# Nanobody mutants against a phage gp6-like head-tail connector protein

The target is the phage gp6-like head-tail connector protein from Gammaproteobacteria.

Target sequence: MSDYITLDLAKSHLRVLHARDDSYIELLIKAALKAVRNYIDRDFAEVQLKWGVPSDVLPEDLIFAALLIIGDMYQNRAAQTDAALFINIACERLMGPYVKKGVK

Starting nanobody binder, numbered sequentially rather than by an antibody scheme: QGQLVESGGGLVQPGGSLRLSCADAGSLLPLSTMAWYRQAPGKERELVARITVVLKTKYADFVKGRFTISRDNAKSTLYLQMNSLKPEDTAMYYCAKSSYTGLGGRIYWGQGTRVTVSA

Structure prediction before any mutation:
């Protein structure tokens, strides 16, 4: 899971300069990538094969969708979380081309 | 969408070193796989090295440990450290960025920087 988003990339997206949340952000990376995988209902290996993407690389839209989910979860980790916020219209548009058809 | 601008090429003697840089100006979020390619006179463009957003690297066989690719995602800059240079390394060196989306794959190229290795 962390093979697609480094801690440094996630921290750059979050604009976090300190290390106090590093372990938490690593967990968010894993959770966000899993959320993307679950939404599209395809393993990332299948995406790589079908879209002709090199192994251990994901399409940029899927990486960006995961980063948006990380941002939402990081900003809402306190009791202010609305569970629907991390899957928004922008995320759905980014993930849409990869969603497994015929099962929705 | 950034514009790729290479620098650091020049004339160097055999055994010398050069450091190539590629600025991805205007890119706010470095998501793409980046690479160095080269093209010698009369030859086809060939991969030298590539590096993913998670810093995984791959090198062409002719590199044999002489070159090191790296990236600084905070500065949106790609590097190629070239050591133990040989006349055979003389070529135009191009920075490349591979973008993969639901619309397909695209490769974006810089204009290149010339490396000449001769006495």
């Amino acid at each position: 899971m962390s093979d697609y988003i480094t801690l440094d990339l996630a921290k750059s997206h979050l604009r976090v300069l300190h290390a106090r949340d590093d372990s938490y952000i690593e967990l968010l990376i894993k959770a966000a990538l899993k959320a993307v995988r679950n939404y599209i209902d395809r393993d990332f290996a299948e995406v790589q094969l079908k879209w002709g993407v090199p192994s251990d690389v994901l399409p940029e839209d899927l990486i960006f969708a995961a980063l948006l989910i990380i941002g939402d979860m990081y900003q809402n980790r306190a009791a202010q979380t609305d569970a629907a916020l991390f899957i928004n219209i922008a995320c759905e548009r980014l993930m849409g081309p990869y969603v497994k058809k015929g099962v929705k | 969408q950034g514009q790729l601008v290479e620098s650091g090429g020049g004339l160097v003697q055999p055994g010398g070193s050069l450091r190539l840089s590629c600025a991805d100006a205007g890119s706010l979020l470095p998501l793409s796989t980046m690479a160095w390619y080269r093209q010698a006179p009369g030859k086809e463009r060939e991969l030298v090295a590539r590096i993913t957003v998670v810093l995984k690297t791959k090198y062409a066989d002719f590199v044999k440990g002489r070159f090191t690719i790296s990236r600084d995602n905070a500065k949106s800059t790609l590097y190629l450290q070239m050591n133990s240079l040989k006349p055979e390394d003389t070529a135009m060196y191009y920075c490349a960025k591979s973008s993969y989306t639901g619309l397909g794959g695209r490769i974006y190229w810089g204009q290149g920087t010339r490396v000449t290795v001769s006495a």

All structures and outcomes here are computed predictions, and none comes from a measurement.

Mutant 1. Does L31Y/K56H enhance binding of the nanobody to the target? Prediction: No, it reduces binding. In the starting design, which serves as the parent, L31 in CDR1 rests against target E60, while K56 in CDR2 only grazes target D3 and D56. The mutant cannot be placed reliably on the target, so its contacts are unknown. A tyrosine ring may be too bulky at position 31, but the effects of the two mutations cannot be separated.

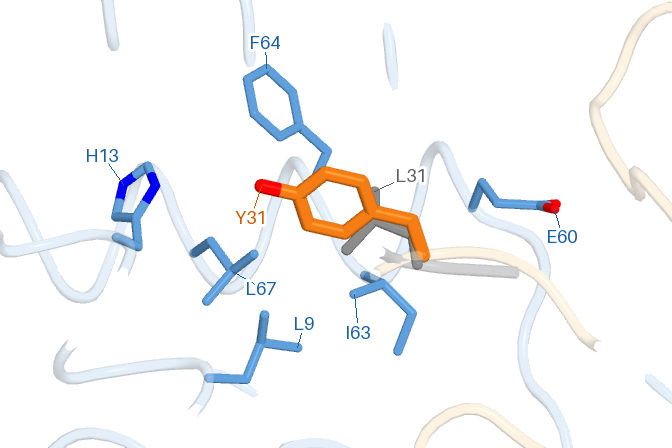
L31Y is shown with the old side chain in gray, the new one in orange, and target L9, H13, E60, I63, F64 and L67 in blue. These views use one predicted model apiece and draw its polar contacts as dashes; some don't hold up in repeat predictions, and the text doesn't count them.

Mutant 2. Is binding to the target preserved in the V54L mutant? Prediction: No, it is reduced. The parent's V54, in CDR2, lies against the target loop formed by D3, Y4, I5 and T6. With leucine there, no dependable binding arrangement emerges. Both side chains are hydrophobic, so the likely difficulty is leucine's longer reach or different branching.

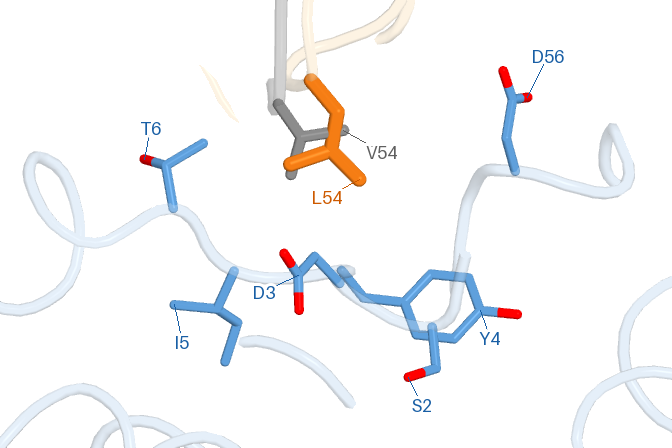
V54L is shown beside target S2, D3, Y4, I5, T6 and D56.

Mutant 3. Would the nanobody bind better or worse after L29K? Prediction: Worse. L29 in CDR1 makes a hydrophobic contact with F64 on a target helix, and the lysine mutant has no well-defined position on the target. Leucine is well suited to covering an aromatic ring, whereas lysine probably brings a charge to a place where it is costly to shed water.

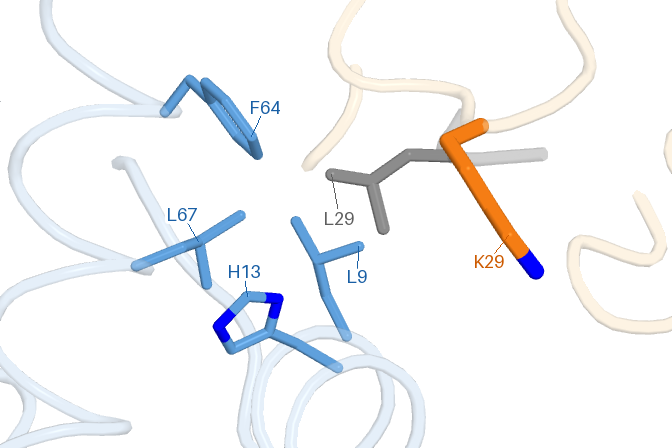
L29K is overlaid on the parent's pose, with target L9, H13, F64 and L67.

Mutant 4. Does Y100F/G102I strengthen binding? Prediction: No, it weakens binding. In the parent's CDR3, Y100 lies on target V53, P54 and P59 and forms a backbone-to-backbone hydrogen bond with target E60. The backbone of G102 hydrogen-bonds to target D61 and Y98. The mutant complex is too uncertain to inspect. Either the loss of the tyrosine hydroxyl or the replacement of flexible glycine by branched isoleucine could unsettle this loop.

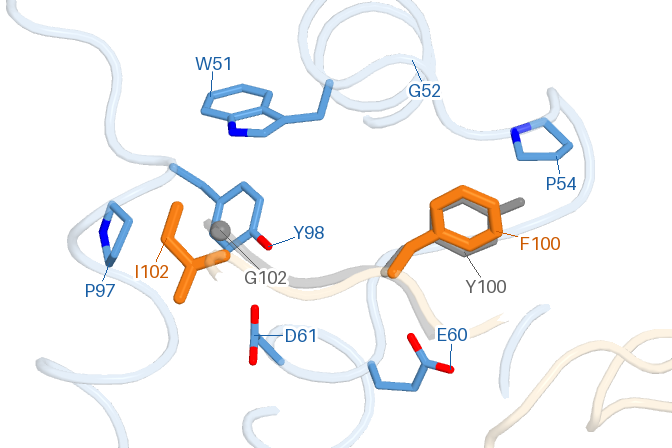
Y100F/G102I is shown with target W51, G52, P54, E60, D61, P97 and Y98.

Mutant 5. Is binding preserved with Y100M? Prediction: No, it is reduced. Methionine removes the CDR3 ring that covers target V53, P54 and P59, and the mutant finds no convincing fit. Aromatic rings pack well against prolines, and a thin, flexible chain is probably a poor substitute for that flat surface, even though it is hydrophobic.

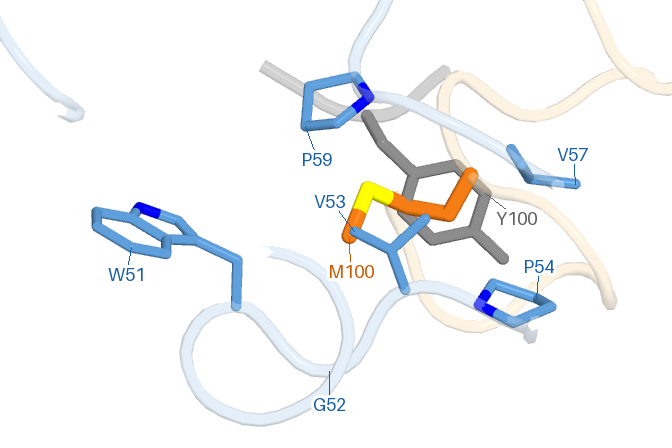
Y100M is overlaid on the parent's pose, with target W51, G52, V53, P54, V57 and P59.

Mutant 6. Would binding be better or worse after V54K? Prediction: Worse. Where the parent's valine sits against target D3 through T6, the lysine's contacts cannot be established. A positive charge might seem a good partner for target D3, but no benefit appears. Since leucine also does poorly, the simplest inference is that this CDR2 position has little room for a longer side chain.

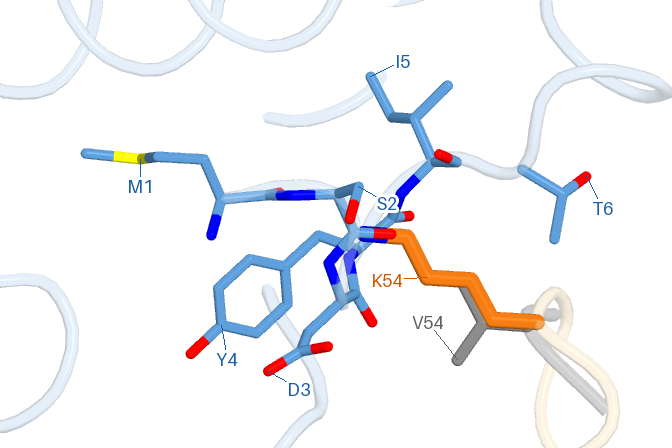
V54K is overlaid on the parent's pose, with target M1, S2, D3, Y4, I5 and T6.

Mutant 7. Does R50K enhance binding to the target? Prediction: No, it reduces binding. R50 in CDR2 makes only marginal contact with target D56 in the parent, and the mutant's placement is unresolved. Lysine keeps the positive charge, which suggests that arginine's extra reach or its broad, hydrogen-bonding guanidinium group matters near this aspartate.

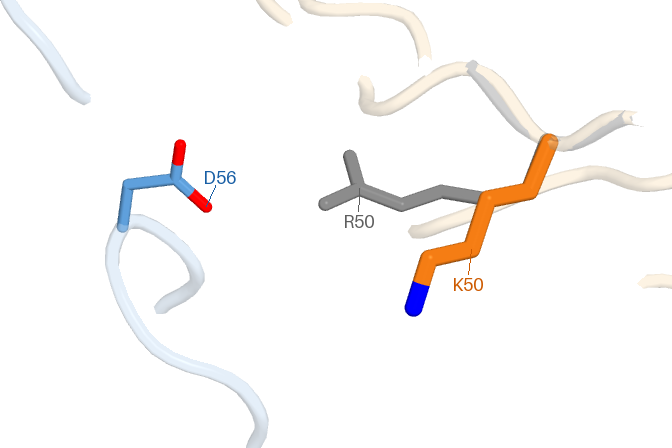
R50K is overlaid on the parent's pose, with target D56.

Mutant 8. Is binding maintained in the T52S mutant? Prediction: No, it is reduced. T52 in CDR2 just brushes target D56 and V57, and serine yields no trustworthy model of the complex. The mutation keeps the hydroxyl and removes a methyl group, which may help seat the loop by target V57. Contacts this light do not fully explain the loss.

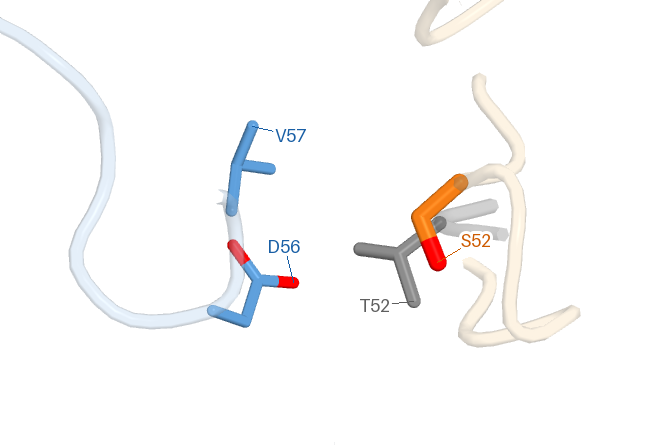
T52S is shown beside target D56 and V57.

Mutant 9. Would the nanobody bind better or worse after V54A? Prediction: Better. Valine contacts target D3, Y4, I5 and T6, whereas alanine keeps only Y4, and binder K56 now settles against target D3. The smaller side chain probably lets CDR2 sit more comfortably, consistent with the losses for leucine and lysine. A residue that touches more of the target is not necessarily a better fit. This mutant becomes the parent.

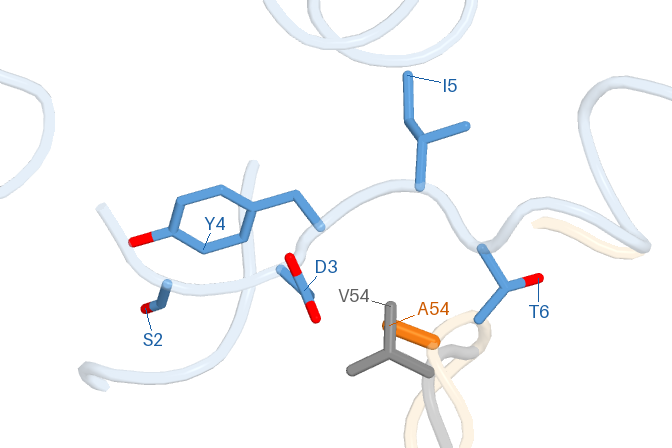
V54A is shown with target S2, D3, Y4, I5 and T6.

Mutant 10. Does T52I/S99W enhance binding over the new parent? Prediction: No, it greatly reduces binding. In this parent, T52 in CDR2 presses against target V57, and S99 in CDR3 hydrogen-bonds to target E60. Neither replacement can be located reliably at the interface. Both remove a hydroxyl and add bulk, so crowding or a lost hydrogen bond is plausible, though neither mutation can be blamed individually.

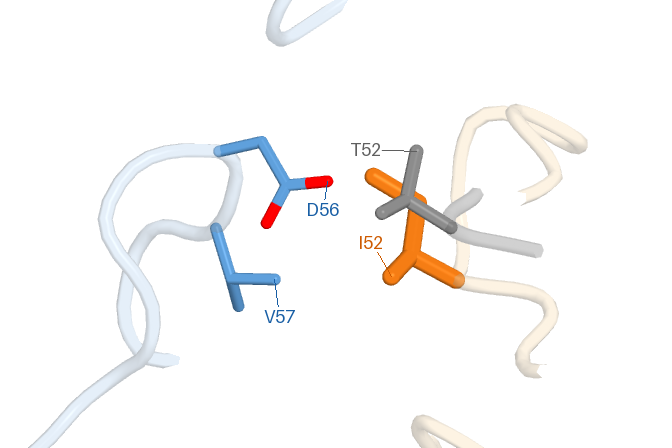
T52I is shown beside target D56 and V57.

Mutant 11. Is binding preserved in the T33I mutant? Prediction: No, it is sharply reduced. T33 in CDR1 has only a glancing contact with target V57, and how the mutant would dock is unclear. That contact does not account for so large an effect. Isoleucine may crowd the neighbouring binder loops, or the threonine hydroxyl may help hold their shape.

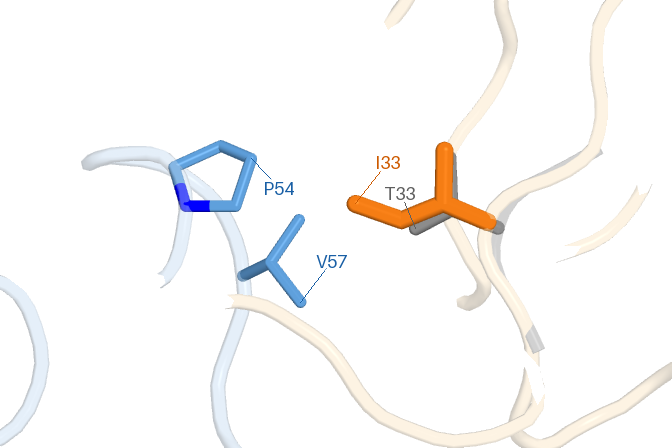
T33I is overlaid on the parent's pose, with target P54 and V57.

Mutant 12. Would binding be better or worse after L55T? Prediction: Worse. L55 in CDR2 scarcely reaches target T6, and the threonine mutant gives no clear interface to compare. The contacts therefore say little about the cause. One possibility is that a more polar residue, branched close to the backbone, alters the conformation of CDR2.

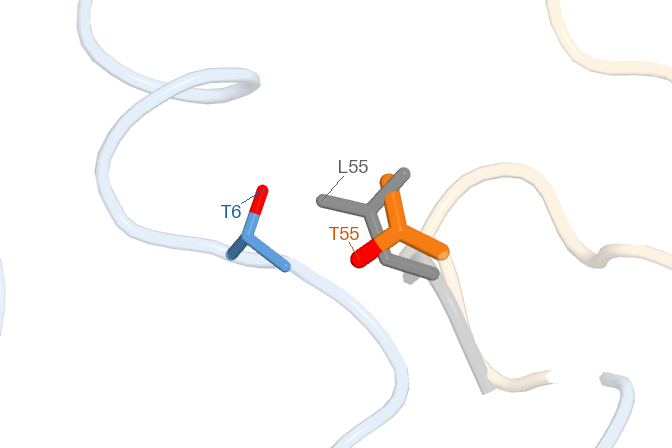
L55T is shown beside target T6.

Mutant 13. Does Y100W enhance binding? Prediction: No, binding is about the same. Tryptophan retains tyrosine's packing with target V53, P54 and P59 and its backbone hydrogen bond with target E60. It also reaches target V57 and hydrogen-bonds to the backbone of target G52, yet these additions bring no clear gain. Set beside Y100M, this suggests that a broad aromatic face is what serves here. The parent keeps Y100.

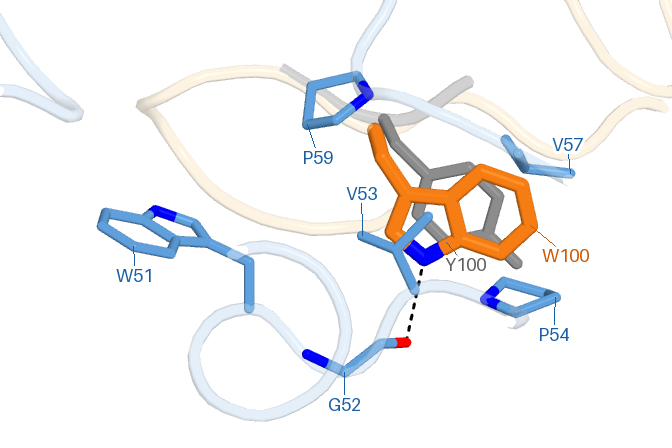
Y100W is shown with target W51, G52, V53, P54, V57 and P59.

Mutant 14. Is binding to the target preserved after R50G? Prediction: No, it is greatly reduced. In the current parent, R50 in CDR2 forms a salt bridge with target D56. Glycine has no side chain to make that pairing, and the mutant lacks a credible docking position. Together with the earlier R50K result, this points to a need for both the charge and the shape of arginine.

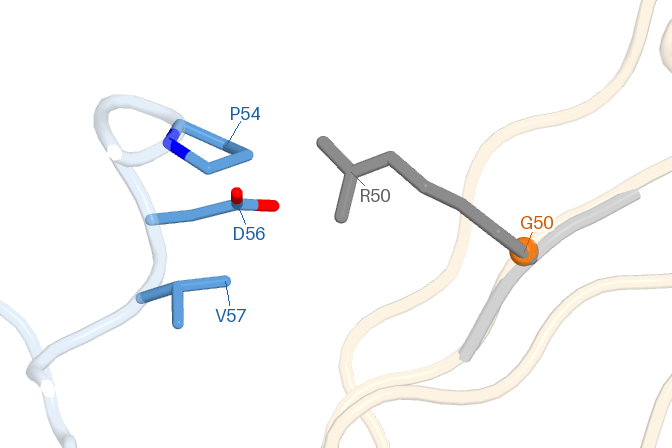
R50G is overlaid on the parent's pose, with target P54, D56 and V57.

Mutant 15. Would the nanobody bind better or worse after L31N? Prediction: Much worse. L31 in CDR1 now nestles against L9 and E60, both in target helices, while the asparagine mutant cannot be positioned with any certainty. Asparagine is close to leucine in size but polar, so the loss probably reflects a need for hydrophobic packing on this patch.

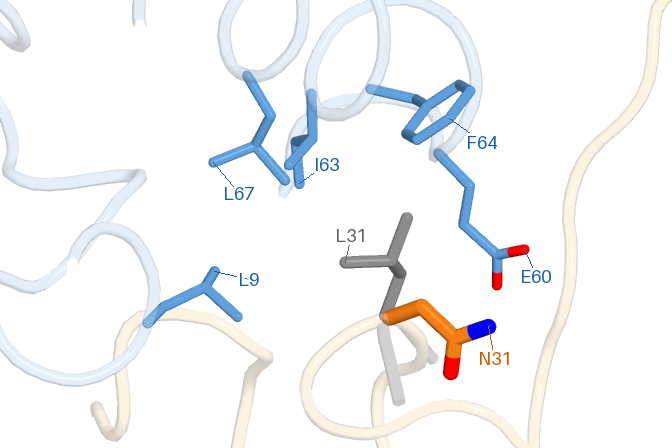
L31N is overlaid on the parent's pose, with target L9, E60, I63, F64 and L67.

Mutant 16. Does Y100F/T101G improve binding? Prediction: No, it weakens binding severely. In the parent's CDR3, Y100 covers target V53, P54 and P59 and bonds to the backbone of target E60, while T101 lightly touches target W51, P59, D61 and Y98. The mutant's contacts are undetermined. Glycine may loosen the loop, or the tyrosine hydroxyl may matter. Both mutants containing Y100F fare poorly, but each carries a second mutation that could be responsible.

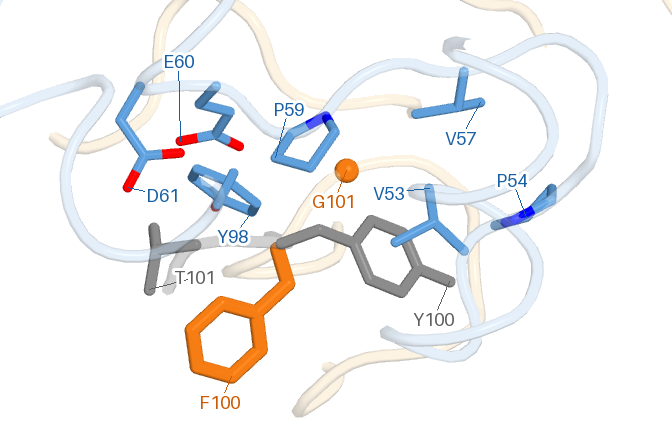
Y100F/T101G is overlaid on the parent's pose, with target V53, P54, V57, P59, E60, D61 and Y98.

Mutant 17. Is binding preserved in the L31I/G102N mutant? Prediction: Preserved and improved. In CDR1, I31 keeps leucine's contacts with target L9 and E60 and adds target I63. In CDR3, N102 retains glycine's backbone hydrogen bonds to target D61 and Y98 and gains packing against target P97 and Y98. Each seems to extend the interface without disrupting it, though their separate contributions are unknown. Both mutations pass into the parent.

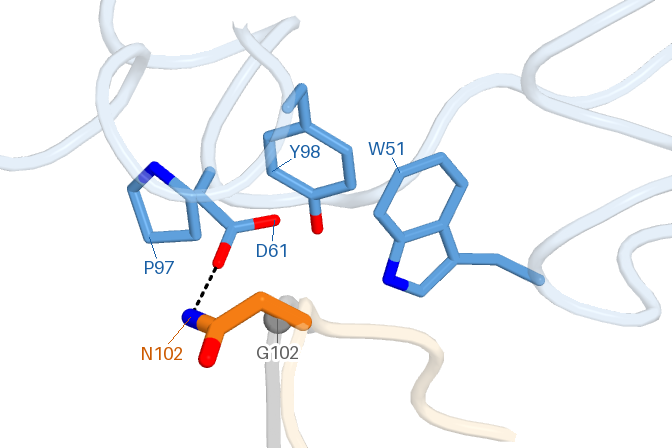
G102N is shown with target W51, D61, P97 and Y98.

Mutant 18. Would binding be better or worse after S98L? Prediction: Better. Whether serine or leucine, this CDR3 residue hardly contacts target E60, so direct packing does not explain the gain. Nearby, binder Y100 acquires a further backbone hydrogen bond to target E60. Leucine may act indirectly, steadying CDR3 in a shape that suits the target. S98L is carried forward.

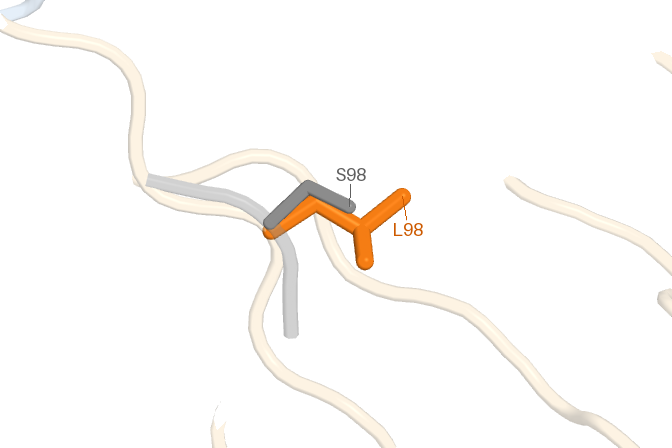
S98L is shown with no target residue close enough to be drawn.

Mutant 19. Does S32K/N102K enhance binding? Prediction: No, it reduces binding. In CDR1, the hydrogen bond from S32 to target E60 gives way to packing and a salt bridge from K32. In CDR3, K102 keeps asparagine's backbone hydrogen bonds to target D61 and Y98 and its packing on target P97 and Y98. These contacts look favorable and do not explain the decline. Confining and partly burying a flexible, charged lysine may cost more than it returns at either site. The parent is retained.

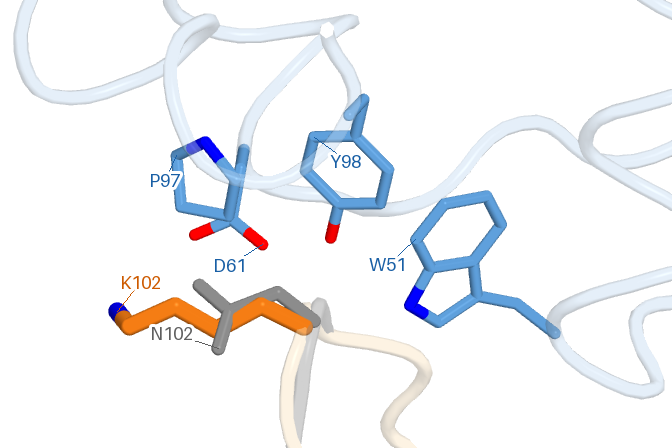
N102K is shown with target W51, D61, P97 and Y98.

The best design overall is mutant 18, which carries L31I/V54A/S98L/G102N. It is predicted to bind far better than the starting nanobody, with moderate confidence in the modelled interface.

Final sequence: QGQLVESGGGLVQPGGSLRLSCADAGSLLPISTMAWYRQAPGKERELVARITVALKTKYADFVKGRFTISRDNAKSTLYLQMNSLKPEDTAMYYCAKLSYTNLGGRIYWGQGTRVTVSA

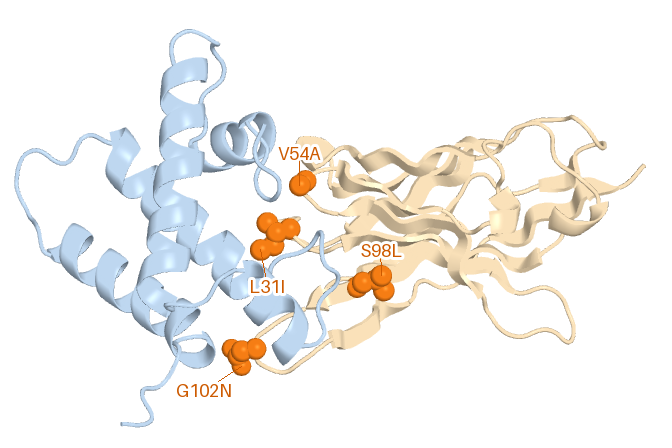
The whole final complex is shown with the target in pale blue, the binder in pale orange, and the side chains of L31I/V54A/S98L/G102N as orange spheres.

The predictions favor a binder that meets the target's helices with aliphatic side chains and small hydrogen-bond donors. Binder L29 covers target F64, binder I31 lies against target E60 and I63, and binder S32 and S99 hydrogen-bond to target E60. In CDR3, they favor tyrosine or tryptophan at position 100, with its ring on target V53 and P54 and its backbone bonded to target E60. Leucine is preferred to serine at binder position 98, apparently as support for the loop. Asparagine at 102, introduced together with I31, fits against target P97 and Y98 while preserving the backbone bonds to target D61 and Y98.

In CDR2, the predictions favor arginine at 50 to pair with target D56, threonine at 52 against target D56 and V57, and a small residue, alanine, at 54 beside target Y4. Binder V53 and K56 complete this surface, the first on target L9 and the second on target D3 and D56.

The predictions argue against longer side chains at binder position 54, lysine at 29, asparagine at 31 and methionine at 100. They also discourage assuming that a lightly contacting residue such as T33 or L55 is free to change, or that an added hydrogen bond or salt bridge must improve the design.